The target is a BLUF domain-containing protein from Sphingomonadales: MLQIVYISTATGTVDTAAILTTSRRNNARDGLTGLLYTNGKRFLQVLEGDIANVERALGRIDADPRHRAMVVLSSRDVNAREFGGWAMAERVAGDDGDAFVARVRALVAQASPSVRATFDGFVQLHRAA

The starting binder is a nanobody: QVQLQESGGGLVQPGGSLRLSCAASGFTLGIITVGWFRQAPGKEREFVAASLWRGGSTNYADSVKGRFTISTDNAKNTVYLQMNSLNSGDTAVYYCAATNRFSRRYYEPEVYKYWGQGTQVTVSS

Modelled complex:
């Protein structure tokens, strides 16, 4: 299955509850699982599932005017889900959120300087929130 | 840095076939989309084909649909373009491209961050 870790930026007011509701419905229908972490304007997300369904989900997100600047940090083939079995689970600051951020930091440690800088910028905004 | 190196270009007769390869090296972890573009002398670079790096849907310019096939081999970090039924309109320098930005505008060169140096394909009359 495909695992995608990415950052996106909201273009307006963030309604995290509405985003979670839509993501849970779409992902449950399509057999996708994921995590979402936000610092208000930016989202760190993971999606895992079948390649065709992940691609379709990314297409819906790219078409959604509430998001922009979808930058992929990691794209991997995985044999089993690595980020839980929830259709979409929110991670917030604290033990679960810090664990998710640490997991992503480990994934991008071998990435290009540009990808690491994008992730580091997100982490800096997280600490401000 | 992602580095892309094309190969497999050359001279071919009309109706013939070629397979282009694009070897990717360096920091490929974040790549999501790969594509092929081509440029004939005196013309702008034009879209040929695109795909997700890890497989998924493929997209083609109308002028090559049914004749060209894009594919990926992630174990070899390689993108292929199988070109069949070649004609003189296919003569160009072919470029491999990659990006870590997901966009439905995969046909626009500006979406792609990394480019190869190109390989010449010449269809002789």
């Amino acid at each position: 299955m495909l695992q995608i870790v990415y950052i996106s930026t909201a273009t307006g007011t963030v309604d995290t509850a509405a985003i979670l509701t839509t993501s849970r419905r779409n992902n449950a229908r399509d057999g996708l699982t994921g995590l979402l972490y936000t610092n208000g304007k930016r989202f760190l997300q993971v999606l895992e599932g079948d390649i065709a369904n992940v691609e379709r989900a990314l297409g819906r997100i790219d078409a959604d005017p509430r998001h922009r600047a979808m930058v992929v940090l990691s794209s991997r083939d995985v044999n089993a889900r690595e980020f839980g079995g929830w259709a979409m689970a929110e991670r917030v600051a604290g033990d679960d959120g810090d664990a998710f951020v640490a997991r992503v930091r480990a994934l991008v440690a071998q990435a290009s300087p540009s990808v690491r800088a994008t992730f580091d910028g997100f982490v800096q905004l997280h600490r401000a929130a | 840095q992602v580095q892309l190196q094309e190969s497999g270009g050359g001279l071919v007769q009309p109706g013939g076939s070629l397979r282009l390869s694009c070897a990717a090296s360096g920091f490929t972890l974040g790549i999501i989309t790969v594509g092929w573009f081509r440029q004939a002398p005196g013309k702008e670079r034009e879209f040929v084909a695109a795909s997700l790096w890890r497989g998924g849907s493929t997209n083609y310019a109308d002028s090559v649909k049914g004749r060209f096939t894009i594919s990926t081999d992630n174990a070899k970090n390689t993108v292929y373009l199988q070109m069949n039924s070649l004609n003189s309109g296919d003569t160009a320098v072919y470029y491999c491209a990659a990006t870590n930005r997901f966009s439905r505008r995969y046909y626009e060169p500006e979406v792609y961050k990394y480019w190869g140096q190109g390989t010449q394909v010449t269809v002789s009359s």

The site spans a target strand around Val72 to Asp77, a helix carrying Glu55, Leu58 and Asp62, and a patch from Gln110 to Val115. The binder's CDR1 meets the strand and the patch, while CDR2 and CDR3 each reach both strand and helix. Residues are numbered sequentially along each chain, not by an antibody scheme. All structures and changes in binding here are computed, not measured.

Each mutant is compared with the incumbent, the best design so far, beginning with the starting nanobody.

Is the G30A/I32T/G55M/S103R mutant expected to hold the target as well as the incumbent?

Prediction: No, far less well. In the incumbent, Ile32 rests against target Val72, while the other three positions only graze the target. Added bulk at those positions may crowd the interface, but the mutant has no reliable pose in which to check.

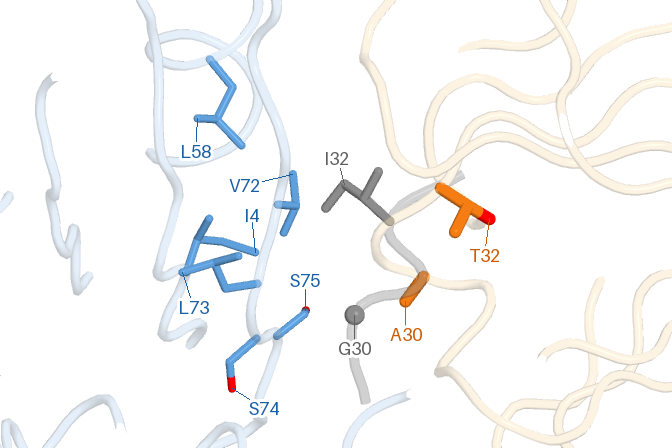
I32T and G30A near target Val72, Leu73 and Ser74, with old side chains gray, new ones orange and target residues blue. These views use one predicted model apiece and draw its polar contacts as dashes; a bond that most other predictions lack is treated as absent in the text.

Up, down, or flat: predicted binding after L29G/G30R/R101S?

Prediction: Far down. Binder Leu29 lies against target Ser74 and Arg76 and shares a backbone hydrogen bond with Ser75; binder Arg101 only brushes Met70. An arginine replacing Gly30 may be too large beside the strand, though the model cannot place this mutant with confidence.

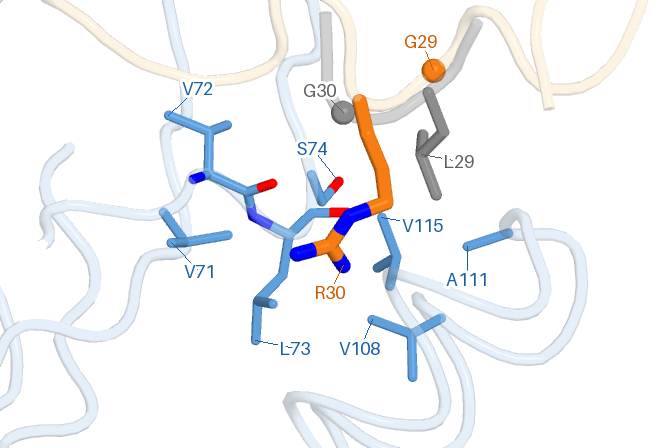
L29G and G30R, overlaid on the incumbent's pose near target Val72, Leu73 and Ser74.

What does L52H/R54N do to the modelled strength of the complex?

Prediction: Weakens it greatly. Binder Leu52 contacts target Glu55, and Arg54 touches target Leu2, hydrogen-bonds to the Ser75 backbone and forms a salt bridge with Asp77. Short, neutral asparagine probably cannot do all this, although the new contacts are uncertain.

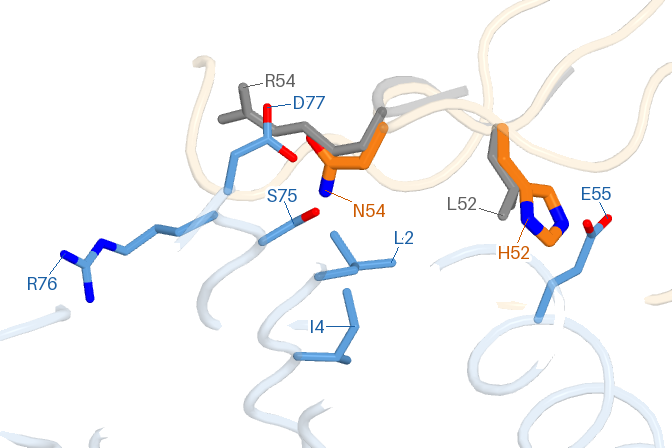
R54N and L52H, overlaid on the incumbent's pose near target Leu2, Glu55 and Asp77.

Does L29S/R101S/F102Y/R104S cost us any predicted binding?

Prediction: Yes, a great deal. Binder Phe102 nestles among target Leu58, Gly59, Asp62 and Met70, and binder Arg104 pairs its charge with Asp62. The serines remove positive charge and packing surface, but with no dependable pose, no single replacement can be blamed.

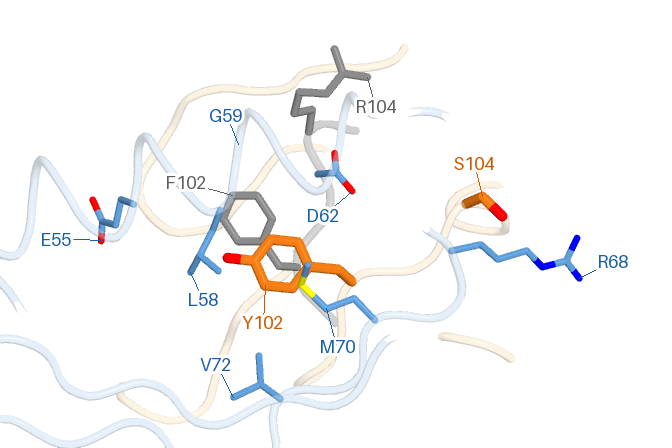
F102Y and R104S beside target Leu58, Asp62 and Met70.

A quick check on R101Y/F102S/K113R: gain, loss, or wash?

Prediction: A large loss. Serine cannot fill the space that the Phe102 ring occupies against the target helix, a plausible cause. Binder Lys113, which hydrogen-bonds to target Ser114, changes too, and the mutant's placement is unresolved.

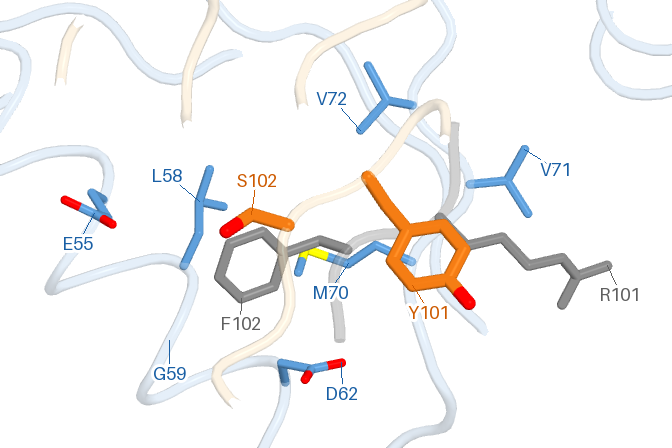
F102S and R101Y beside target Leu58, Asp62 and Met70.

Is the L52N/R54M mutant expected to keep the incumbent's grip?

Prediction: No, it holds on less well. Binder Asn52 keeps contact with target Glu55 and adds a hydrogen bond to it. Met54 lies against target Leu2, Arg76 and Asp77 but lacks arginine's salt bridge and its bond to Ser75. The new hydrogen bond apparently does not repay what is lost.

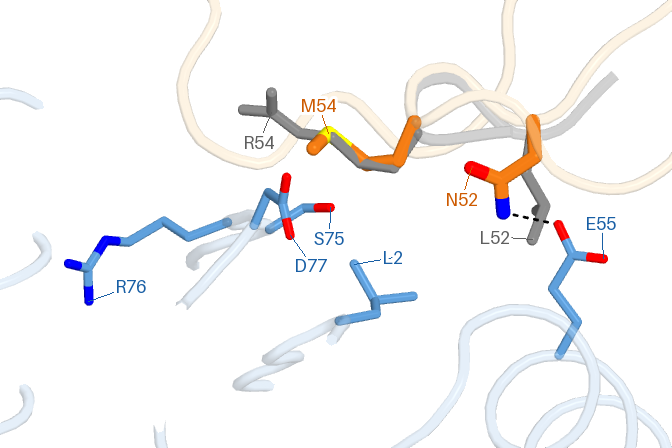
R54M and L52N beside target Leu2, Glu55 and Asp77.

Up, down, or flat: computed binding after L29A/R54N/F102H/Y114G?

Prediction: Sharply down. Binder Leu29, Arg54 and Phe102 each supply contacts from a different loop, while Tyr114 only skims target Ser112. No trustworthy pose emerges, perhaps because all three loops receive smaller or less hydrophobic side chains at once.

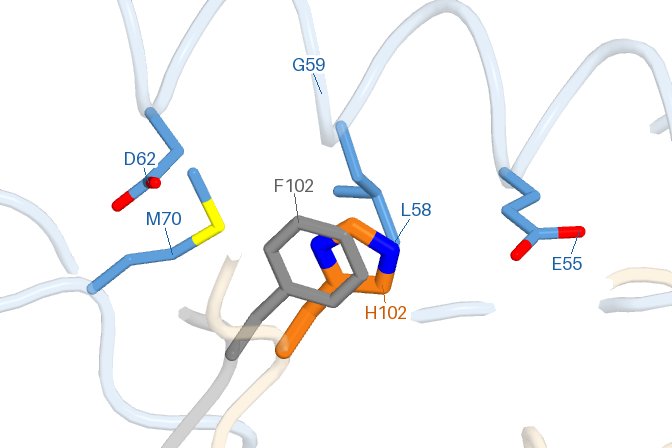
F102H, overlaid on the incumbent's pose near target Leu58, Asp62 and Met70.

What does G30R/S57V/R104A do to the predicted strength of the complex?

Prediction: Weakens it severely. Valine lacks the hydroxyl that binder Ser57 offers target Glu55, and alanine cannot reproduce the salt bridge from Arg104 to target Asp62. Arginine may again crowd position 30. Without a reliable pose, these remain possibilities.

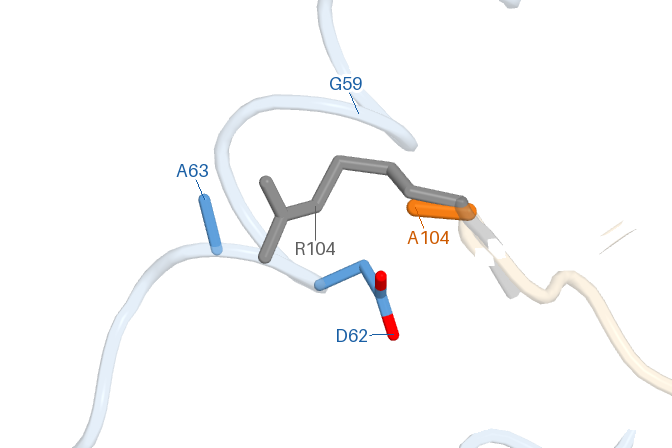
R104A, overlaid on the incumbent's pose near target Gly59, Asp62 and Ala63.

Does G30S/L52F/F102Y cost us anything in modelled binding?

Prediction: No, it gains binding, and this mutant becomes the incumbent. Where binder Leu52 met only target Glu55, Phe52 also reaches Leu2, Ile51 and Leu58, a hydrophobic surface suited to an aromatic ring. Tyr102 keeps phenylalanine's contacts, and Ser30 still only grazes the strand.

Elsewhere, the backbone of binder Ile31 gains a hydrogen bond to target Ser75, while some CDR1 packing and the Lys113 bond to target Ser114 disappear. Phe52 is a likely contributor, but it is not tested alone.

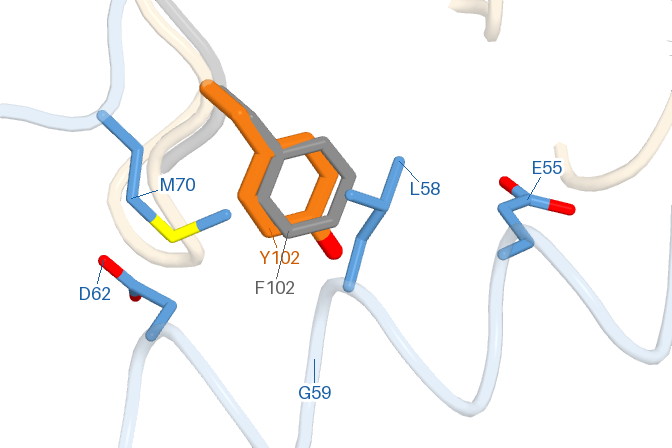
F102Y beside target Leu58, Gly59, Asp62 and Met70.

A quick check on S30Y/R54Q/G55Y/S103E: gain, loss, or wash?

Prediction: A heavy loss. Binder Arg54, now against target Leu2 and Ser75, is replaced, and two small residues near the target become tyrosines. Glu103 may also repel target Asp62. The pose is too uncertain to distinguish these explanations.

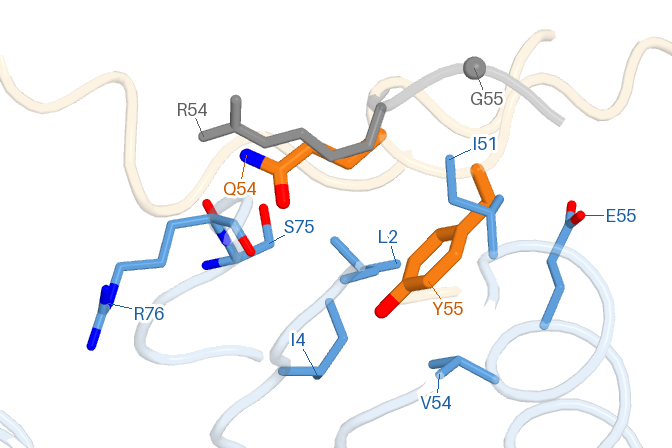
R54Q and G55Y, overlaid on the incumbent's pose near target Leu2, Ile51 and Ser75.

Is the S57K/K113D mutant expected to hold on as well as the incumbent?

Prediction: No, far less well. Binder Lys57 leans on target Glu55 without serine's hydrogen bonds, and position 113 has no steady contact before or after. Binder Phe27 gains packing, but Ile31 loses its bond to target Ser75 and Arg104 its packing against Asp62. The lost contacts may matter, though they do not clearly explain so large a drop.

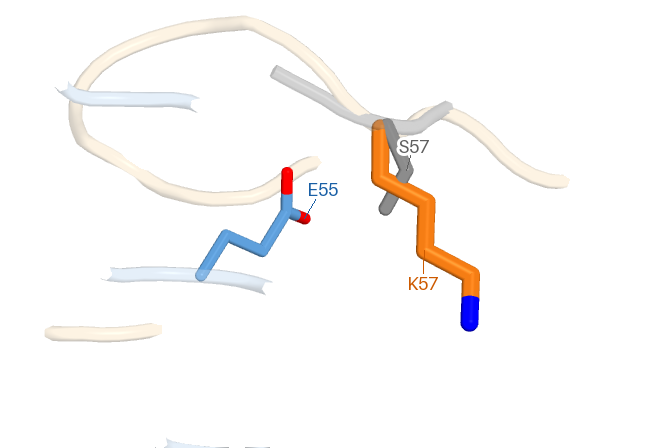
S57K beside target Glu55, with the old binder overlaid on the new pose.

Up, down, or flat: predicted binding after L29H/F52S?

Prediction: Far down. Binder His29 keeps the backbone pairing with target Ser75. Ser52 trades the ring's broad packing for a hydrogen bond to target Glu55, and binder Ser57 and Ile31 lose their bonds to the target. As with Asn52, a polar contact seems a poor substitute for hydrophobic coverage.

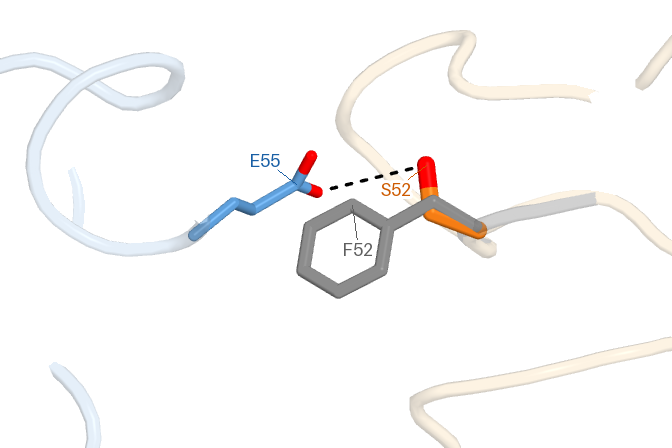
F52S beside target Glu55, with the old binder overlaid on the new pose.

What does L29G/I32S/S57K/V111L do to the computed strength of the complex?

Prediction: Strengthens it, and all four replacements carry forward. Binder Gly29 retains the backbone bond to target Ser75, which needs no side chain, and Ser32 still touches Val72. Lys57 again gives up hydrogen bonds for packing against target Glu55, while Leu111 makes no lasting contact.

Binder Phe27 gains packing with target Gln110 and Ala111, and Ser30 with Leu73. Smaller residues may let CDR1 settle better, but similar contacts appear in the preceding mutant, so they cannot explain the gain alone.

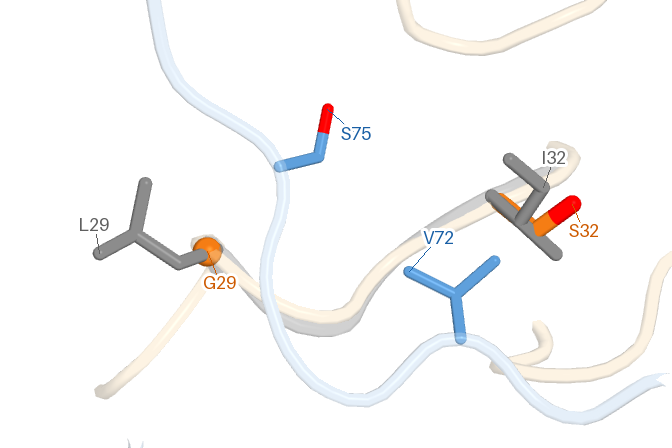
L29G and I32S beside target Val72 and Ser75, with the old binder overlaid on the new pose.

Does F27H/S30L/Y102F cost us any predicted binding?

Prediction: Yes, a lot. Binder His27 loses phenylalanine's contact with target Gln110 and Ala111, and Leu30 keeps Leu73 but loses Val115. Phe102 lacks the hydrogen bond and packing that the incumbent's tyrosine makes with target Glu55. Any of these losses could contribute.

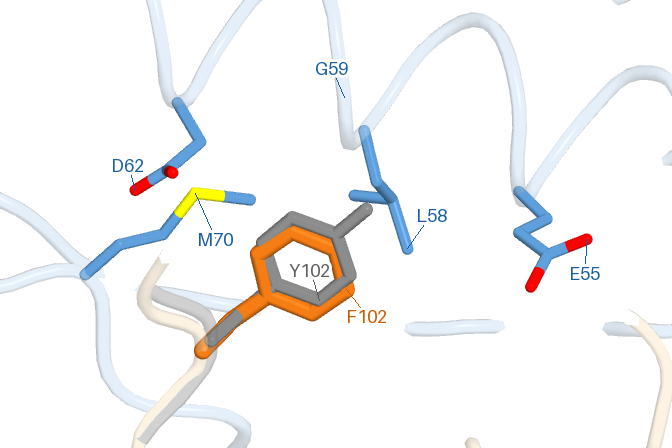
Y102F beside target Glu55, Leu58 and Met70.

A quick check on R104K/K113D: gain, loss, or wash?

Prediction: A gain, giving a new incumbent. Binder Lys104 keeps its backbone bond to target Asp62 but loses contact with Ala63, and Asp113 gives up the bond to target Ser114. Binder Tyr102 adds a hydrogen bond to the target's Gly59 backbone, at best a partial explanation. S57K and K113D, unfavorable together earlier, are now both present, so their effect appears to depend on the surrounding sequence.

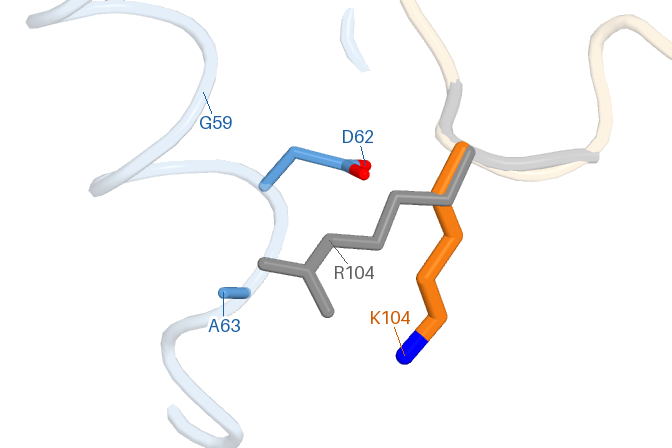
R104K beside target Gly59, Asp62 and Ala63.

The best design overall, predicted to bind far better than the start, carries L29G/G30S/I32S/L52F/S57K/F102Y/R104K/V111L/K113D: QVQLQESGGGLVQPGGSLRLSCAASGFTGSISTVGWFRQAPGKEREFVAASFWRGGKTNYADSVKGRFTISTDNAKNTVYLQMNSLNSGDTAVYYCAATNRYSKRYYEPELYDYWGQGTQVTVSS

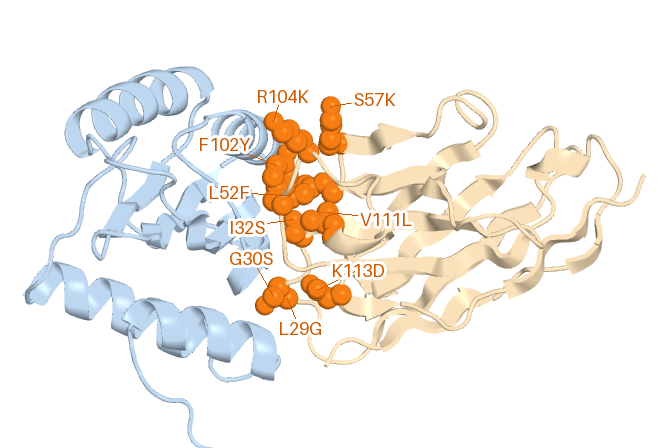
The final complex, with the target pale blue, the binder pale orange and side chains that differ from the start as orange spheres.

The predictions favor a binder whose backbone hydrogen-bonds from positions 29, 100, 102 and 104 to target Ser75, Val72, Met70 and Asp62, respectively. Around that frame they favor aromatic rings: Phe27 against target Gln110 and Ala111, Phe52 over Leu2, Ile4 and Leu58, and Tyr102 packing along the helix while bonding to Glu55 and Gly59. Binder Arg54 supplies reach and positive charge toward target Asp77, small residues suit positions 29, 30 and 32, and every improved design keeps a basic residue at 104.

Since no replacement is tested alone, these preferences are inferences. With that limit, the predictions favor avoiding bulk at 30 and 55, polar residues at 52, the loss of arginine at 54, and serine or histidine at 102.